# Tuning a minibinder against a DUF1842 domain-containing protein

Target, a DUF1842 domain-containing protein: MKAMETEFYLVKLDFRPEIAGAGSMTLQLAVNPKRGTLNGRAEGLMRLGILQGSHFSANASGNLYKTGLKSMTRVVGMEGRATVSVPPPETGCYLTTFKASFAIDDDWNGVGSFAAGANIYDCHVTRAG

Starting binder: MSEEVRRELERLREGVRKAYIAGDIELAMKYAARTVRVIYDNGVPPSLKKEVFDLLKKEVEEEIKRRNN

Structure prediction before any mutation:
Amino acid sequence: MKAMETEFYLVKLDFRPEIAGAGSMTLQLAVNPKRGTLNGRAEGLMRLGILQGSHFSANASGNLYKTGLKSMTRVVGMEGRATVSVPPPETGCYLTTFKASFAIDDDWNGVGSFAAGANIYDCHVTRAG
Amino acid sequence: MSEEVRRELERLREGVRKAYIAGDIELAMKYAARTVRVIYDNGVPPSLKKEVFDLLKKEVEEEIKRRNN
Repeated sequence: MKAMETEFYLVKLDFRPEIAGAGSMTLQLAVNPKRGTLNGRAEGLMRLGILQGSHFSANASGNLYKTGLKSMTRVVGMEGRATVSVPPPETGCYLTTFKASFAIDDDWNGVGSFAAGANIYDCHVTRAG
Repeated sequence: MSEEVRRELERLREGVRKAYIAGDIELAMKYAARTVRVIYDNGVPPSLKKEVFDLLKKEVEEEIKRRNN
């Protein structure tokens, strides 16, 4: 059958905040390049200063836009929901919004940000592996 | 969409263009990522999302044409 089948591919990205020690995130993506859509799962850590950080996980979906520009070929926006673990001595977790936005080259390297809640973390973005 | 958001998107688009033309790709990427964040934070309609990126593409295509002359 010669019908055009939409193929997706998998990408894993590391987000490293520009401010050292502010946290980190890994974003695993399923990318549908024909539709320009993504679905993903994030795992990460958020820190404020020297306090123990809050771990989070999230599911998100979003859009990939091809720019037509060399060296900055894609921009991505994603939103979803995050479960954030309350740092000790309290226990439990809470739900909040998850957002990520980033711009990358053909190798999926670039810059962007994530937020699981109110604080936004500006990051360098690299493909893992 | 509020007029403040529209003006911010126009400012960010100009930031991308100027940074890209100057060869500062990392700065262009920062402006582009912030554009996406503003779009998503403000619930911009899907048709307007397309317009923002179509305008950016058009400006880049015009700059490429100038560089080939």

All structures and effects on binding here are computational predictions, not measurements.

## Contacts from helices 1 and 2

Trial 1. The starting binder is the reference, meaning the best design so far. Is its helix 2 change Asp41Gln beneficial, detrimental or neutral?

Prediction: Neutral, so it is not kept. Asp41 forms a salt bridge with target Lys99, whereas glutamine only grazes target Ile120. The bridge appears dispensable in this design.

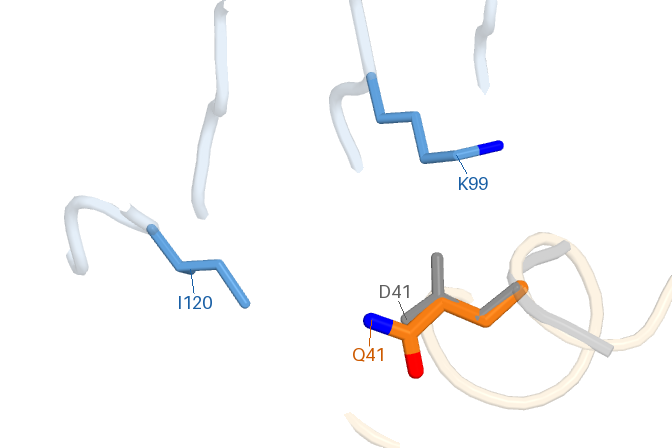
Asp41Gln near target Lys99 and Ile120, with the old side chain gray, the new one orange and target residues blue. These views use one predicted model apiece and draw its polar contacts as dashes; only those that persist from model to model count as bonds in the text.

Trial 2. Does Met29His, on helix 2, compromise recognition of the target?

Prediction: No, recognition is essentially unaffected, and methionine stays. Both side chains rest against target Met72, Ala103, Ile104 and Gly110. Histidine adds a hydrogen bond to the target's Ser71 backbone while binder Ala33 loses one to target Ser101, perhaps an even trade.

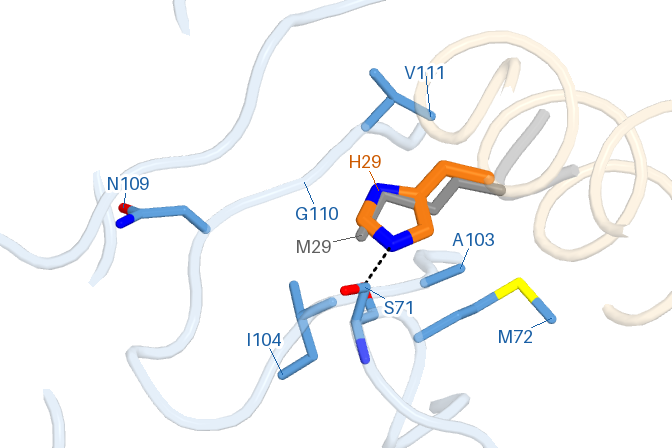
Met29His among target Ser71, Met72, Ala103, Ile104 and Gly110.

Trial 3. What does Tyr20Arg, on helix 1, do to binding?

Prediction: It weakens binding greatly. Tyr20 lies against target Leu69 and Lys70 and hydrogen-bonds to the latter's backbone. The variant cannot be placed reliably, but replacing an aromatic ring with a positive charge beside a lysine is plausibly costly.

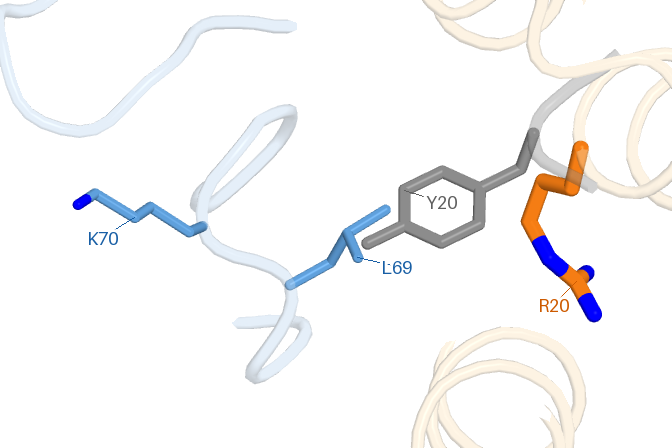
Tyr20Arg with target Leu69 and Lys70.

Trial 4. Does Ala32Arg, on helix 2, tend to improve or spoil binding?

Prediction: It tends to spoil it badly. Ala32 nestles against target Met72, and with arginine no dependable arrangement emerges. A long, charged side chain probably cannot fit where a methyl group does.

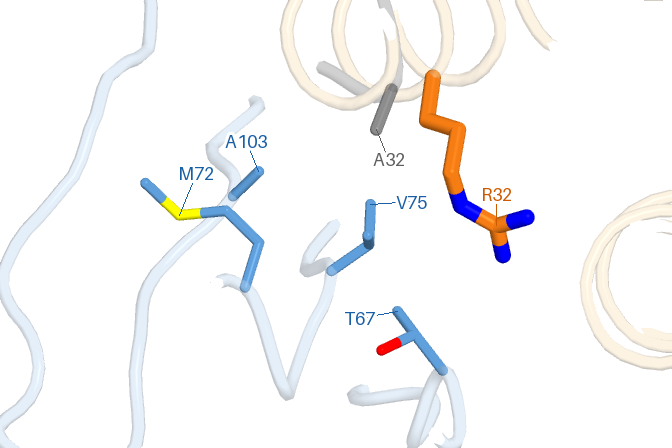
Ala32Arg with target Thr67, Met72, Val75 and Ala103.

## Along the face of helix 2

Trial 5. Does Glu26Ala make a better or a worse binder?

Prediction: Neither; it stays comparable, and the reference stands. Glu26 touches target Val111 but sits near the similarly negative target Glu18. Alanine removes that charge and most of the packing, effects that may cancel.

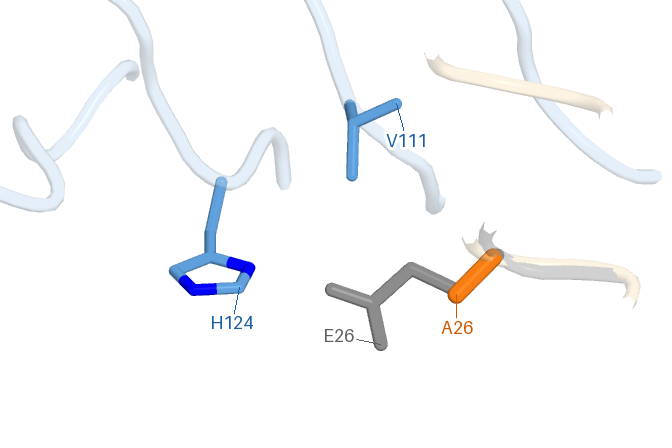
Glu26Ala beside target Val111 and His124.

Trial 6. Would Ile25Val tighten or loosen the grip on the target?

Prediction: Neither, likely. Valine is one carbon smaller yet keeps isoleucine's contact with target Ser71. A new hydrogen bond from binder Arg37 to target Ser113 brings no clear benefit, and Ile25 remains.

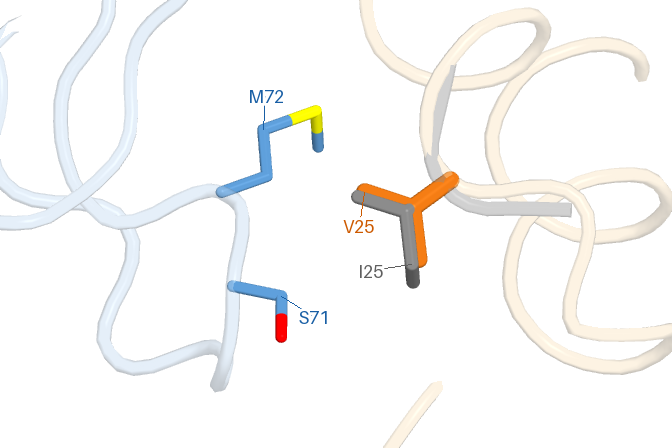
Ile25Val beside target Ser71 and Met72.

Trial 7. Which label fits Glu26Asp: beneficial, detrimental or neutral?

Prediction: Neutral, so glutamate stays. The shorter acid no longer lies close to target Glu18 and only brushes target Val111. Together with the alanine result, this suggests that position 26 contributes little overall.

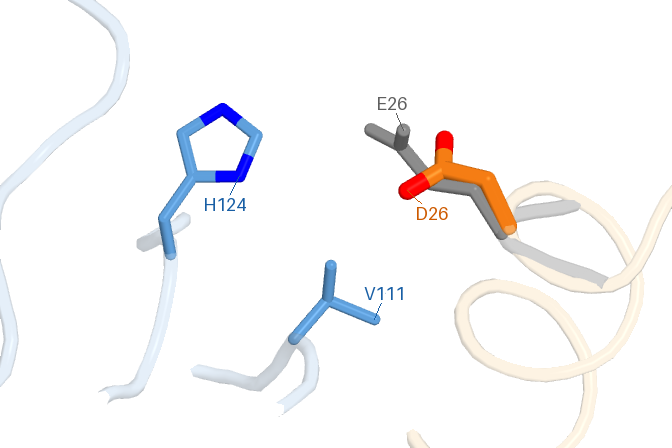
Glu26Asp near target Val111 and His124.

Trial 8. Does Met29Phe compromise recognition of the target?

Prediction: Yes, severely. Phenylalanine keeps methionine's neighbours and adds target Ser71. Elsewhere, binder Glu26 loses target Val111, but that also happens with the tolerated histidine, so the contacts do not explain the drop. The larger, nonpolar ring may fit less comfortably.

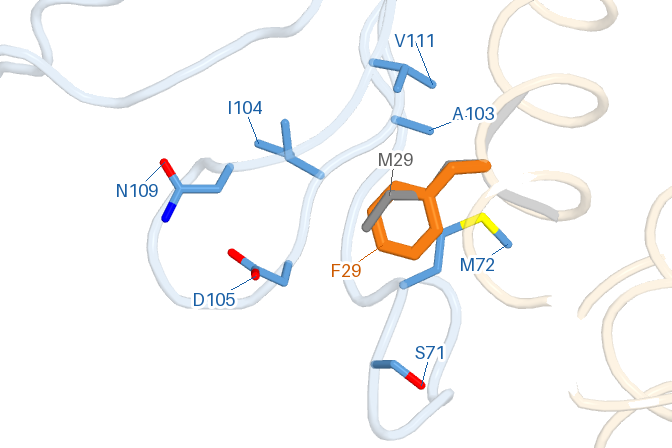
Met29Phe among target Ser71, Met72, Ala103, Ile104 and Asp105.

Trial 9. What does Lys30Arg do to binding?

Prediction: Nothing notable; binding holds steady, and lysine stays. Either residue forms a salt bridge with target Glu18 and leans on target Val111, so the two positive side chains seem interchangeable here.

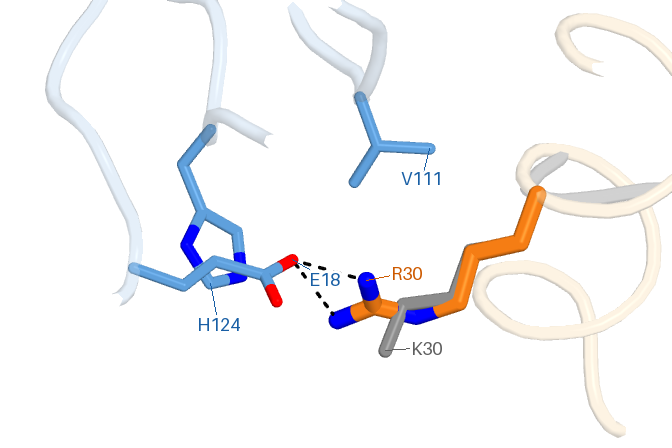
Lys30Arg with target Glu18, Val111 and His124.

Trial 10. Would you expect Tyr40Arg to improve or spoil binding?

Prediction: It tends to improve it, and this variant becomes the reference. Tyrosine hydrogen-bonds to target Asn63 and the Gly77 backbone, and lies against Gly77 and Glu79. Arginine keeps the Glu79 contact, reaches target Lys99 and hydrogen-bonds to target Ser101 and the Ala100 backbone. Binder Asp54 also gains a hydrogen bond to target Tyr65. These new polar contacts may outweigh the repulsion from Lys99.

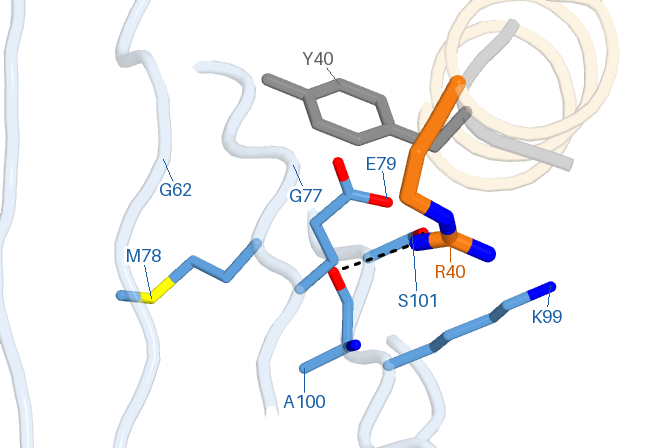
Tyr40Arg among target Gly77, Glu79, Lys99, Ala100 and Ser101.

Trial 11. With Arg40 in place, does Ile25Val give a better or a worse binder?

Prediction: Neither; it is again comparable and is not adopted. Both branched side chains meet target Ser71, suggesting that this contact does not need isoleucine's extra carbon.

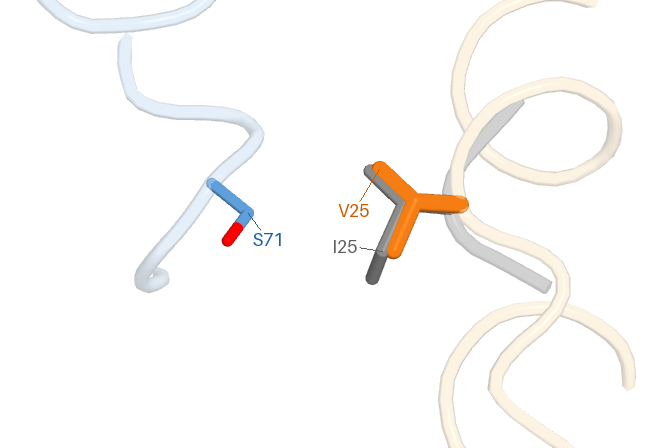
Ile25Val next to target Ser71.

## Helix 3 and the adjoining end of helix 2

Trial 12. Would Lys57Leu, on helix 3, tighten or loosen the grip?

Prediction: Loosen it, by a wide margin. Lysine runs along target Gly68 and Leu69, while leucine meets Thr67 and Leu69. Binder Leu56 loses its own contact with Leu69, and binder Asp54 its hydrogen bond to target Tyr65. The cost may come from unsettling these neighbours.

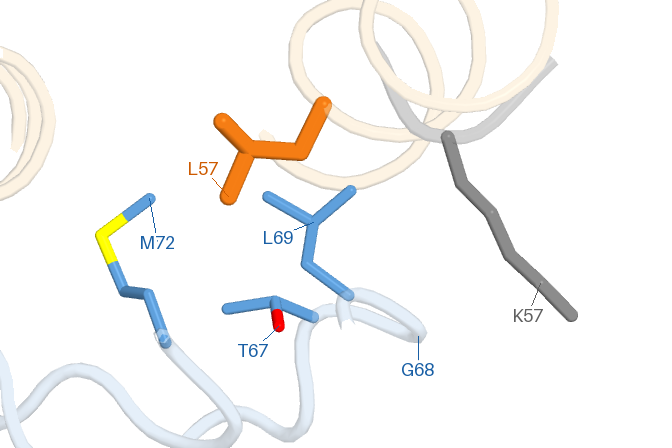
Lys57Leu beside target Thr67, Gly68 and Leu69.

Trial 13. Is Leu56Lys, on helix 3, beneficial, detrimental or neutral?

Prediction: Strongly detrimental. Leu56 makes a hydrophobic contact with target Leu69, and the variant yields no trustworthy complex. A charged side chain is presumably a poor partner for this nonpolar loop residue.

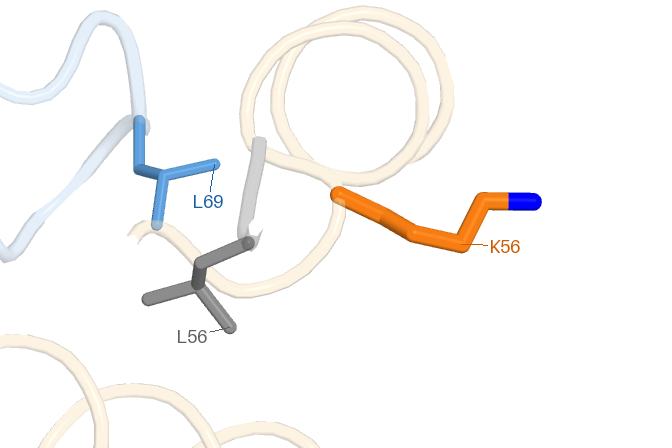
Leu56Lys laid onto the reference's pose, beside target Leu69.

Trial 14. Does Asp41Asn, on helix 2, compromise recognition?

Prediction: Yes, recognition is heavily compromised, and the binder's placement becomes uncertain. Uncharged asparagine cannot keep the salt bridge with target Lys99, yet glutamine gives it up harmlessly in trial 1. The acid may matter more now that binder Arg40 sits near Lys99, or the two amides may fit differently; these trials cannot separate the possibilities.

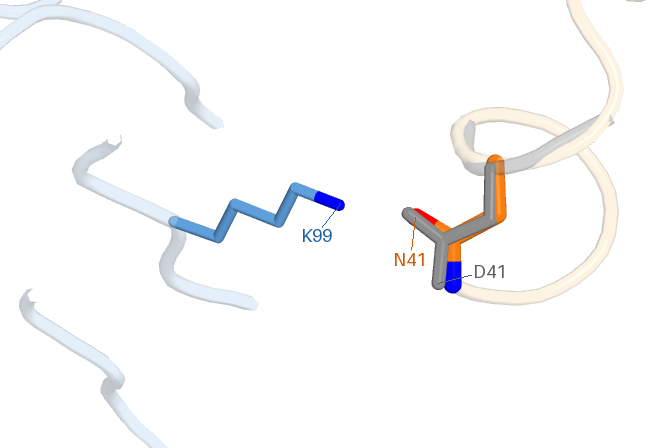
Asp41Asn laid onto the reference's pose, near target Lys99.

Trial 15. What does Lys57Ser, on helix 3, do to binding?

Prediction: It weakens binding. Serine keeps target Leu69 and hydrogen-bonds to the target's Thr67 backbone, but lets go of Gly68. As with leucine, binder Asp54 and Leu56 lose contacts, hinting that lysine's long side chain helps seat this helix.

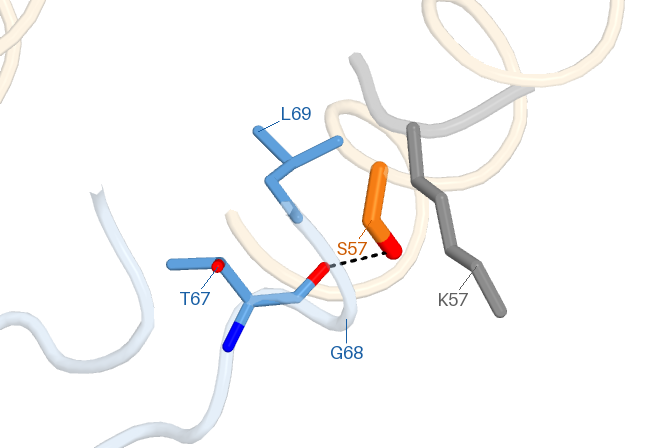
Lys57Ser with target Thr67, Gly68 and Leu69.

Trial 16. Is Lys49Ile, on helix 3, likely to improve or spoil binding?

Prediction: It tends to improve it, and the change is kept. Lysine only skims target Asn63, Tyr65 and Gly77, whereas isoleucine settles against Tyr65, plausibly a better match for an aromatic ring. Other shifts may contribute: binder Arg40 trades target Glu79 for Gly77, binder Phe53 trades target Tyr65 for Thr67, and binder Asp54 loses its hydrogen bond to Tyr65.

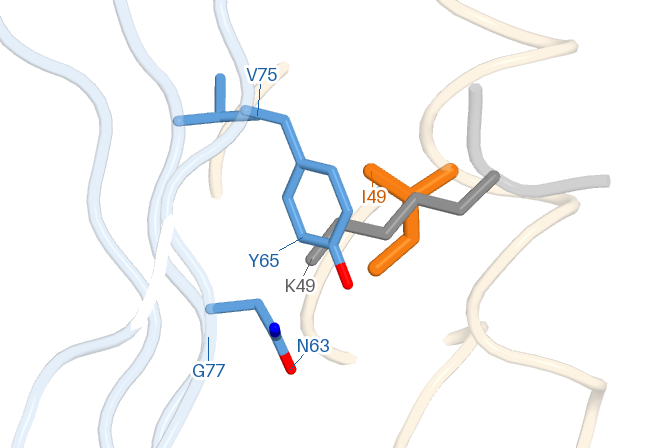
Lys49Ile among target Asn63, Tyr65, Val75 and Gly77.

## The whole interface

The best design carries Tyr40Arg/Lys49Ile and is predicted to bind far better than the starting binder, with a confidently modelled interface.

Final binder: MSEEVRRELERLREGVRKAYIAGDIELAMKYAARTVRVIRDNGVPPSLIKEVFDLLKKEVEEEIKRRNN

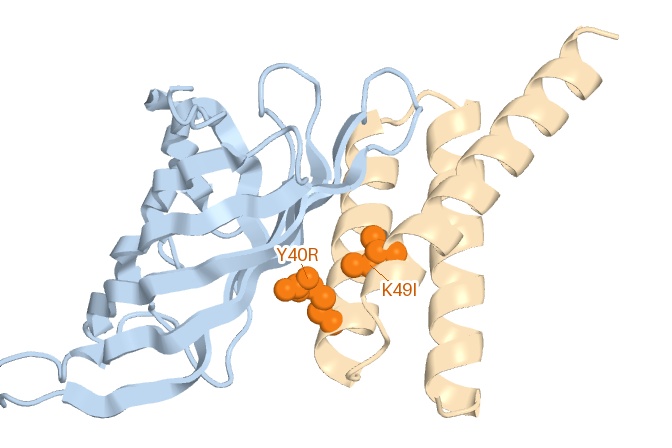
The final complex, with the target pale blue, the binder pale orange and the Tyr40Arg/Lys49Ile side chains as orange spheres.

The predictions favor a binder that closely covers the target loop from Gly68 to Met72. On the binder, that means aromatic Tyr20, hydrophobic Leu56 and Val60, and long Lys57 around target Leu69. Against target Met72, they favor small Ala32 and methionine or histidine at position 29.

Across the target's strands, they favor nonpolar binder residues, with Ile49 on target Tyr65 and both Val36 and Phe53 on target Val75. Arginine is preferred to tyrosine at binder position 40, although its hydrogen bonds do not persist in the final model. Beside it, Asp41 pairs with target Lys99, while either lysine or arginine at position 30 pairs with target Glu18. Binder positions 25 and 26 tolerate the smaller residues tried.

The predictions argue against positive side chains at binder positions 20, 32 and 56, phenylalanine at 29, leucine or serine at 57, and asparagine at 41 alongside Arg40.